# A nanobody against a MaoC family dehydratase

The starting design was a 119-residue nanobody modelled on a MaoC family dehydratase from an unclassified Saccharopolyspora. All structures and outcomes here are computed predictions, and real binding may differ.

Target: MTEAGEQLPEHRIGPVSAEKMKTMSALMRDANPIHFDESAVRALGLGERVINQGPLNQAYVLDMLSRWAGGADRVRGVRLRYLGTVFAGDHLCARGTVREVADEEGRRVAICDVQLDVLGGRTVLSGTATVLLEENR

Starting nanobody: QVQLVESGGGLVQAGGSLRLSCGASGTDYFPILMGWYRQASGKQRELVASIAERGNTRYADSVKGRFTISRDNAKNTVYLQMNSLKPEDTAVYYCKALILEWTPLYDYWGQGTQVTVSS

Folding the sequences together gives this model.
């Protein structure tokens, strides 16, 4: 049975793909050049490599939660703060811990502390997630 | 709303030191670049120093070797250590933060803090 203190299975990502960033910019009609143009990143003094979009960073955490929950439809919500950036070539790890399990109208709901870490770096996303647990979890 | 709060300005004699700080709050997003600009009376606002999340810095030539920019990413706070101050450093100093809000970039400015260096 799911209990407070349980660690979620880690989700490792990497290296983060500059090609996927270009695809995401096109799909979103996002003209912000830091997601696809290294010279724009350098010109702004941000570094040497392109910077990942917020939606992609959030998706890594959602993937971890969906796998653990047994379906994306069981992820009731997330609330995240952005603590840093993800660059192309970074290796990432999404991590989570069950903070508590509550009853919500006869259904078990897990409140999880979640984060996204850059390996060899620091935490870049931090927050909470609410997950509907299957019966017998 | 995003708020940038400067502190540390004031009056100092030439050769003295001041330390400016500026904290960003009111957002769930991260300032990917922070820095200081200054504007002396009758002049254009100019970059003094900037620092990116991973430590890349830029300095105006007029302050290199005398000023040091640093940041505390956990507190979203930028600092400017100003040593060997000269009368020509007298200006209003503005904090600037460049924040990546999901996908777009936005510039935010502080209200400014006066630095006056007397002879």
């Amino acid at each position: 049975m799911t209990e407070a203190g349980e660690q979620l299975p880690e989700h490792r990502i990497g290296p983060v793909s500059a090609e996927k960033m270009k695809t995401m910019s096109a799909l979103m009609r996002d003209a912000n050049p830091i997601h696809f143009d290294e010279s724009a990143v350098r010109a702004l003094g941000l570094g040497e490599r392109v910077i990942n979009q917020g939606p992609l960073n959030q998706a890594y955490v959602l993937d971890m939660l969906s796998r653990w929950a047994g379906g994306a439809d069981r992820v009731r919500g997330v609330r995240l703060r952005y603590l840093g950036t993800v660059f192309a070539g970074d290796h990432l790890c999404a991590r989570g811990t069950v903070r508590e399990v509550a009853d919500e109208e006869g259904r078990r709901v897990a409140i999880c502390d979640v984060q996204l870490d850059v390996l060899g770096g620091r935490t870049v996303l931090s927050g909470t997630a609410t997950v509907l647990l299957e019966e017998n979890r | 709303q995003v708020q940038l709060v400067e502190s540390g300005g004031g009056l100092v004699q030439a050769g003295g030191s001041l330390r400016l700080s500026c904290g960003a709050s009111g957002t769930d997003y991260f300032p990917i670049l922070m820095g200081w600009y200054r504007q002396a009376s009758g002049k254009q606002r100019e970059l003094v120093a900037s620092i990116a999340e991973r430590g890349n810095t830029r300095y105006a030539d007029s302050v290199k070797g005398r000023f040091t920019i640093s940041r505390d990413n956990a507190k979203n706070t930028v600092y400017l250590q100003m040593n060997s101050l000269k009368p020509e450093d007298t200006a209003v100093y503005y904090c600037k933060a460049l924040i990546l809000e999901w996908t777009p970039l936005y510039d935010y400015w502080g209200q400014g803090t006066q630095v006056t260096v007397s002879s």

CDR1 lay along the target's strand at Arg81 and Tyr82 and the loop following it. CDR2 reached from target Thr85 and Phe87 to the helix carrying Arg42, while CDR3 sat among target Asp30, Ile34 and Pro55. Residues are numbered sequentially along each chain, without an antibody numbering scheme.

Each step edited the best nanobody so far, the incumbent. Edits came in pairs, so neither partner can claim an outcome alone.

## CDR3 and the flanking contacts

Step 1, Asp28Gly with Leu100Ile, was expected to reduce affinity sharply. Asp28 had formed a salt bridge with target Arg81, and Leu100 had rested on target Ile34 and His35. The variant could not be placed reliably. Glycine's flexibility and lack of charge, or isoleucine's different branching, may have been responsible.

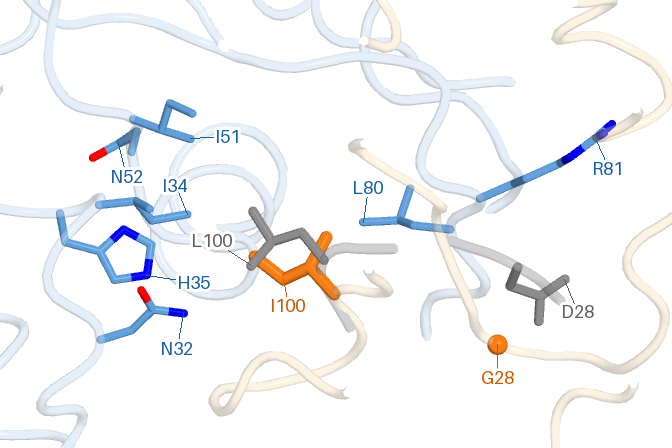
Leu100Ile and Asp28Gly with target Ile34, His35 and Arg81; in close-ups, old side chains are gray, new ones orange and target residues blue. Only one of the repeated predictions is pictured each time, with dashes for its possible hydrogen bonds; the text goes by what most predictions agree on, which may be fewer bonds.

Arg58Asp and Leu105Asp, in step 2, brought a large predicted loss of affinity. Again, no dependable pose emerged. Arg58 had hydrogen-bonded to the backbone of target Arg42 and Ala43, and Leu105 had leaned on target Asn32 and Ile34. Aspartate can neither donate such bonds nor offer a comparable greasy surface.

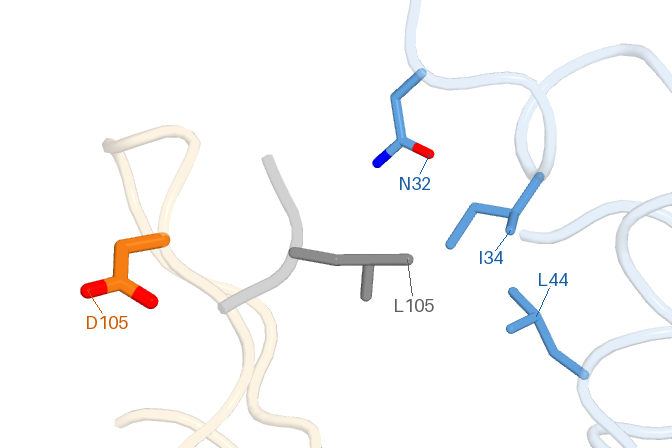
Leu105Asp, laid onto the earlier design's pose, with target Asn32, Ile34 and Leu44.

Step 3 combined Asp28Asn and Thr103Met and left expected affinity about the same. Asn28 gave up the salt bridge but kept its backbone bond to target Tyr82. Met103 lost threonine's hydrogen bonds to target Asp30, Asn32 and His35, while lying against target Met28, Asp30 and Pro55. Packing may have compensated, but the edits were not kept.

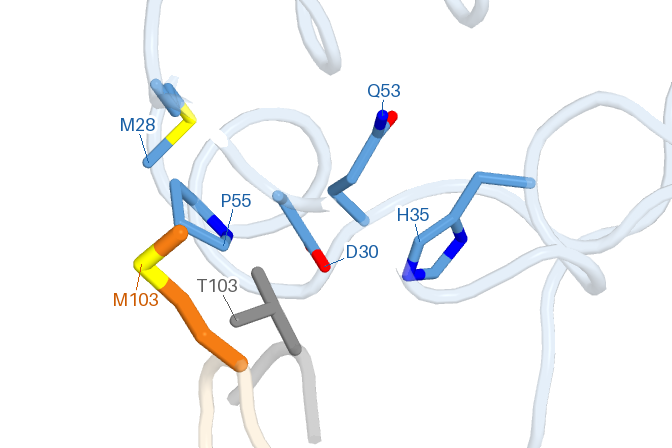
Thr103Met with target Met28, Asp30 and Pro55.

In step 4, Thr103Ser and Pro104Gln were expected to enhance affinity. Serine preserved threonine's hydrogen bonds, though it lost contact with target Met28 and Pro55. Pro104 had only grazed target Asn32, whereas Gln104 bonded to target Asp30, plausibly because its amide suits a carboxylate. This variant became the incumbent.

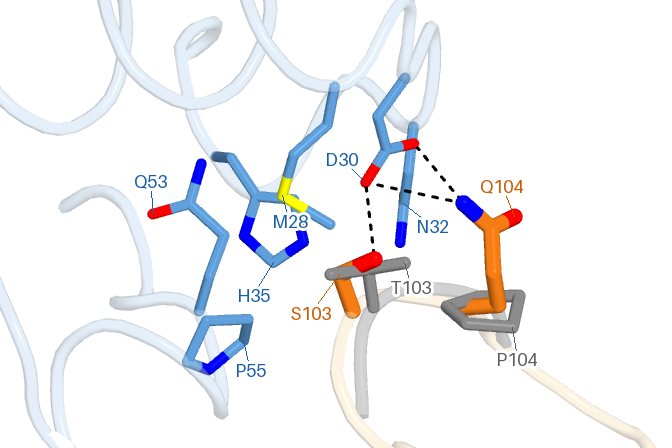
Thr103Ser and Pro104Gln with target Asp30, Asn32 and His35.

## Along the Tyr82 strand and the Leu46 loop

Step 5 introduced Thr27Arg and Tyr29Arg, and predicted affinity fell steeply. Position 27 stayed marginal, but Arg29 lost the tyrosine's packing against target Tyr82, and the backbone bond from binder Asp28 disappeared. Added positive charge near target Arg81 may also have been unfavorable.

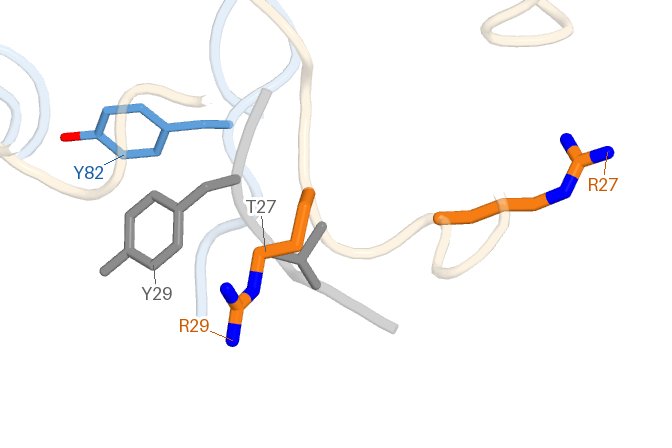
Tyr29Arg and Thr27Arg with target Tyr82.

A large reduction in affinity was expected from step 6, Arg58Val with Ser103Arg. Valine lost hold of the target's Arg42 helix. Arg103 bonded to the backbone of target Met28 in place of serine's partners, while binder Trp102 and Gln104 lost their hydrogen bonds. Since methionine had been tolerated here, length alone seemed an insufficient explanation.

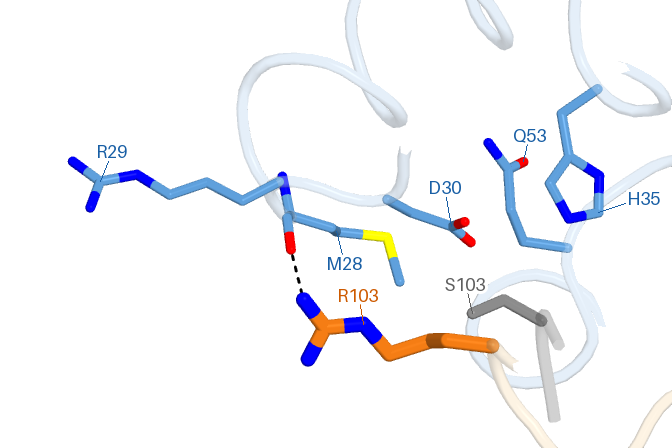
Ser103Arg with target Met28, Asp30 and His35.

Arg54Tyr and Asn56Ser, in step 7, made little difference to expected affinity. Tyr54 kept the contact with target Phe87 and traded a salt bridge to target Asp90 for packing on target Arg122, perhaps an even exchange. Ser56 lost an already faint contact with the target's Leu46 loop. The incumbent stayed.

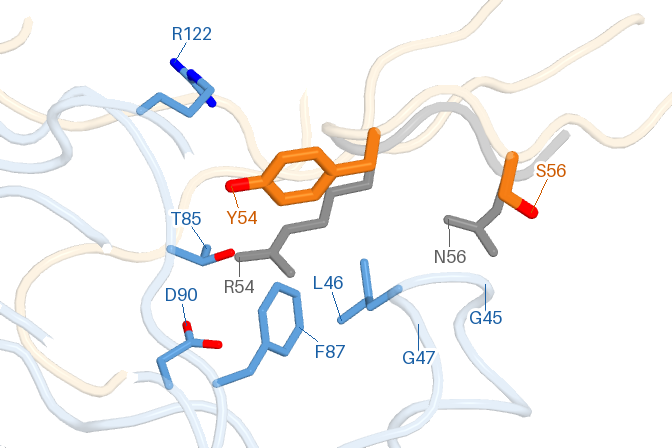
Arg54Tyr and Asn56Ser with target Leu46, Phe87, Asp90 and Arg122.

Step 8 paired Ile32Phe with Leu105Arg and was expected to reduce affinity greatly. Phe32 still met target Leu46 but reached target Ile51 instead of Thr85. Arg105 left the hydrophobic target Ile34, and binder Trp102 lost its backbone bond to target Gly54. Extra bulk or charge may have unseated CDR3.

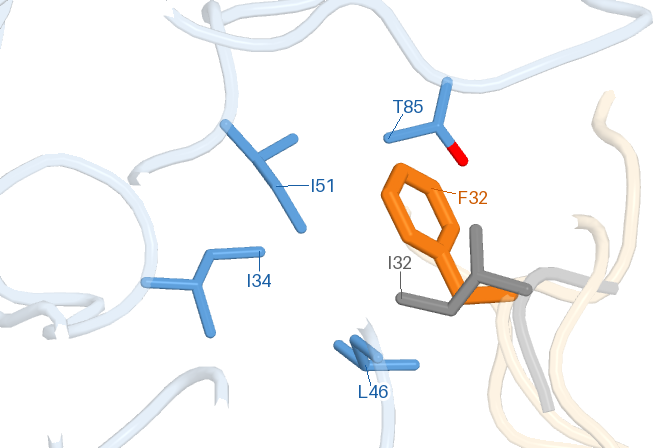
Ile32Phe with target Leu46, Ile51 and Thr85.

With Phe30Trp and Asn56Tyr, step 9 lowered predicted affinity. Trp30 retained target Leu83 and made a backbone bond to target Tyr82, but lost Gly84, suggesting a poorer fit for the larger ring. Tyr56 settled on target Leu46 and Gly47, which asparagine had merely brushed.

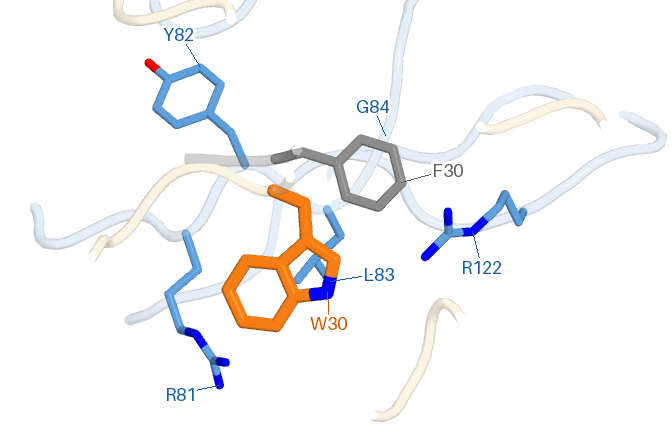
Phe30Trp with target Tyr82, Leu83 and Gly84.

## Around Pro55 and Thr85

Thr27Gln and Trp102Ser, in step 10, were expected to cut affinity substantially. Gln27 lost only a glancing contact with target Arg81. Ser102 kept the backbone bond to target Gly54 but none of tryptophan's packing on target Gly54, Pro55, Gln58 and Tyr82. Losing that broad ring was the likelier cause.

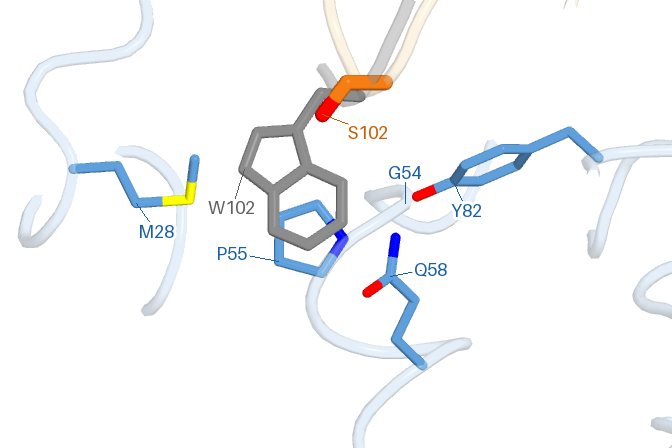
Trp102Ser with target Gly54, Pro55, Gln58 and Tyr82.

Step 11 tried Phe30Ile and Glu53His, for a steep drop in expected affinity. Ile30 touched target Tyr82 and Leu83 but no longer Gly84. His53 preserved glutamate's hydrogen bonds to target Thr85 but lost the salt bridge to target Arg122. The missing ring, the missing charge or both may have mattered.

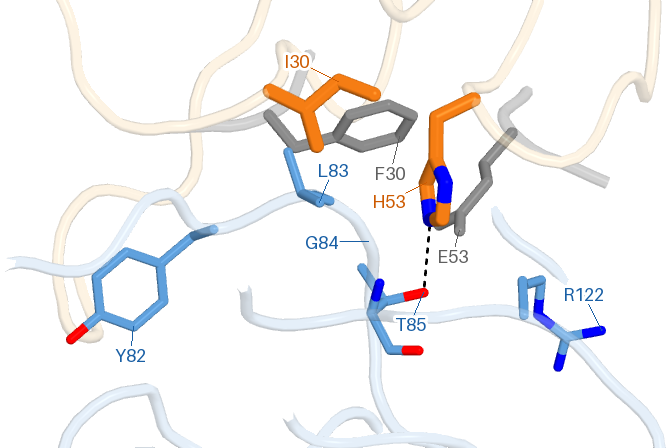
Glu53His and Phe30Ile with target Gly84, Thr85 and Arg122.

For step 12, Ile32Ala with Asn56Tyr, the expectation was enhanced affinity. Both new side chains only skimmed the target's Leu46 loop, so their own contacts did not explain the gain. Binder Phe30, however, now reached target Thr85, perhaps using room that Ile32 had vacated. Both edits were carried forward.

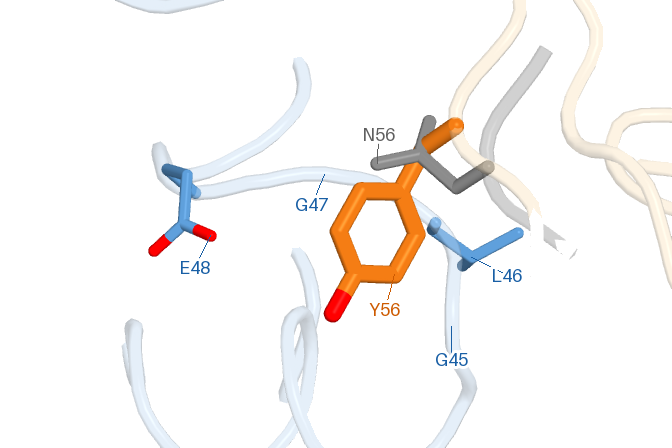
Asn56Tyr with target Gly45, Leu46, Gly47 and Glu48.

Step 13 made Phe30Tyr and Ser103Thr, which were expected to enhance affinity. Tyr30 kept the ring's contacts from target Tyr82 to Thr85 and added hydrogen bonds to the Thr85 backbone and side chain, presumably through its hydroxyl. Threonine's methyl group restored packing on target Met28 and Pro55, with the hydrogen bonds intact. This variant became the incumbent.

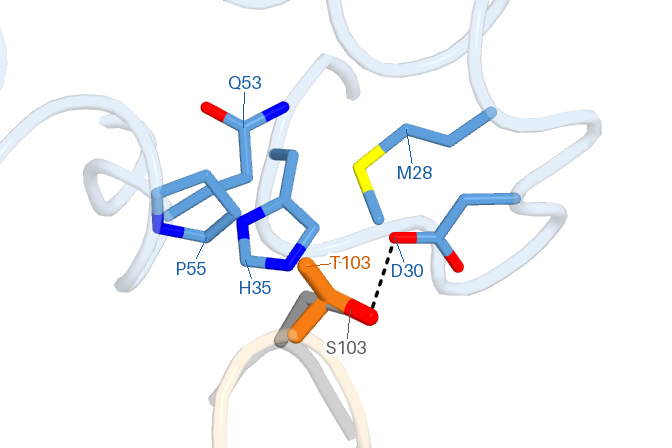
Ser103Thr with target Met28, Asp30, His35 and Pro55.

## The Leu46 loop and its neighbors

Ala52Trp and Leu105Gln, in step 14, were predicted to weaken binding severely. Trp52 extended alanine's contact with target Leu46 to Gly47 and Phe87. Gln105 stayed on target Ile34 and bonded to target Asn32. Yet binder Leu33 left target Leu46, and binder Arg54 lost a bond to the target's Thr85 backbone, so the additions may have displaced better contacts.

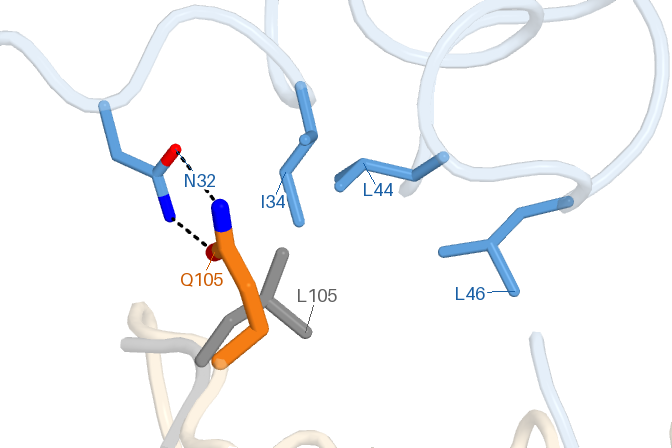
Leu105Gln with target Asn32, Ile34 and Leu44.

In step 15, Tyr56His with Arg58Pro was expected to reduce affinity drastically. Tyr56 had by then come to rest on target Gly47 and Phe87, and Arg58 still held the target's Arg42 helix. Neither replacement kept a stable contact, probably because histidine is smaller and proline cannot donate hydrogen bonds.

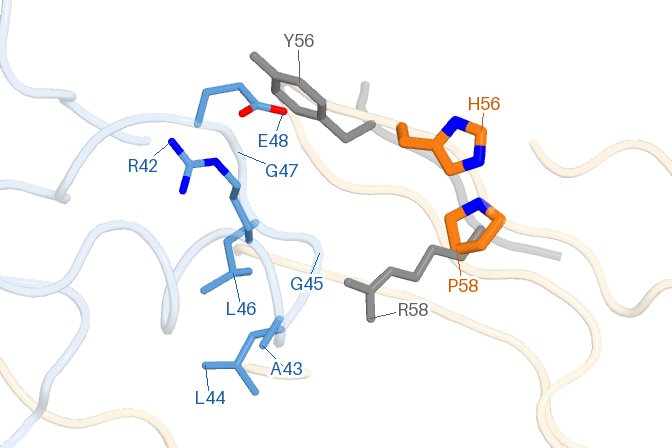
Tyr56His and Arg58Pro with target Arg42, Ala43 and Gly47.

Expected affinity dropped far below the incumbent's in step 16, with Tyr30Ala and Gln104Pro. Ala30 kept the backbone bond to target Tyr82 but packed only against target Leu83, losing the bonds to Thr85. Pro104 could not bond to target Asp30. Either loss may have contributed.

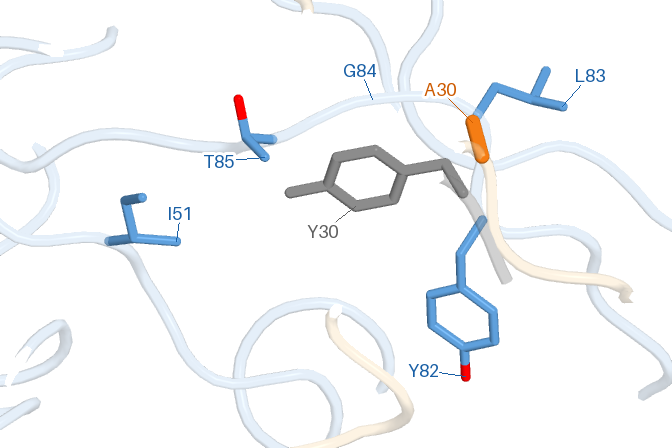
Tyr30Ala with target Tyr82, Leu83, Gly84 and Thr85.

Step 17, Ala32Ser with Leu33Phe, carried a large expected reduction in affinity. Ser32 gained a hydrogen bond to target Thr85, and Phe33 covered target Gly45 as well as Leu46. However, binder Asp28 lost its salt bridge to target Arg81 and binder Tyr30 its packing on target Tyr82, suggesting that CDR1 had shifted.

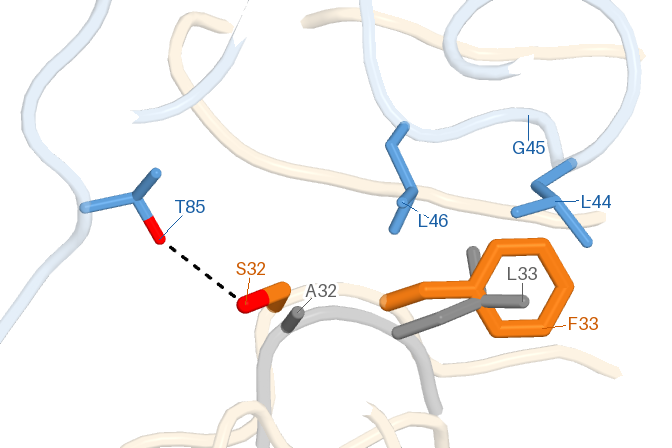
Leu33Phe and Ala32Ser with target Gly45, Leu46 and Thr85.

## The whole interface

The best design came from step 13 and carried Phe30Tyr, Ile32Ala, Asn56Tyr and Pro104Gln, with position 103 back at threonine. Its interface was modelled confidently, and its expected affinity was far above that of the start.

Final nanobody: QVQLVESGGGLVQAGGSLRLSCGASGTDYYPALMGWYRQASGKQRELVASIAERGYTRYADSVKGRFTISRDNAKNTVYLQMNSLKPEDTAVYYCKALILEWTQLYDYWGQGTQVTVSS

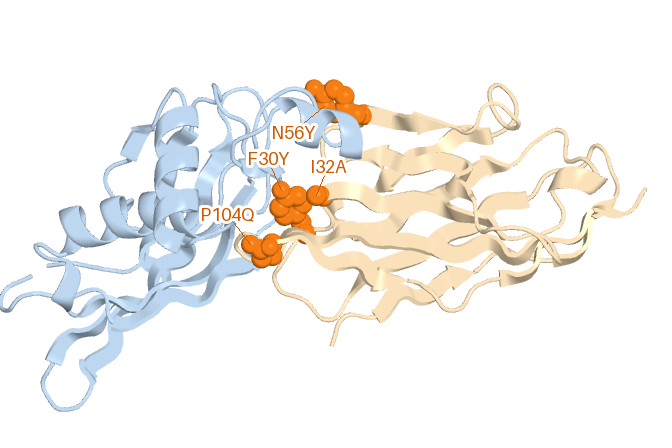
The final complex, with the target pale blue, the nanobody pale orange and side chains that differ from the start as orange spheres.

With the caution that no edit was tested alone, the predictions favored aromatic rings at binder positions 29, 30 and 102: tyrosine against target Tyr82, another tyrosine bonding to target Thr85, and tryptophan over target Pro55. They also favored hydrogen-bond donors facing target Asp30, supplied by Thr103 and Gln104, and leucines at 100 and 105 against target Ile34.

In CDR2, the predictions favored Glu53 opposite target Arg122 and the long donor Arg58 reaching the target's Arg42 helix. The salt bridges from binder Asp28 and Arg54 looked more negotiable. Around target Leu46, the preferred arrangement was alanine at binder positions 32 and 52, leucine at 33 and tyrosine at 56.

The predictions argued against bulkier side chains at binder positions 32, 33 and 52, charge at 105, and removing the rings at 29, 30 or 102. New contacts that came at the expense of existing ones were often accompanied by lower expected affinity.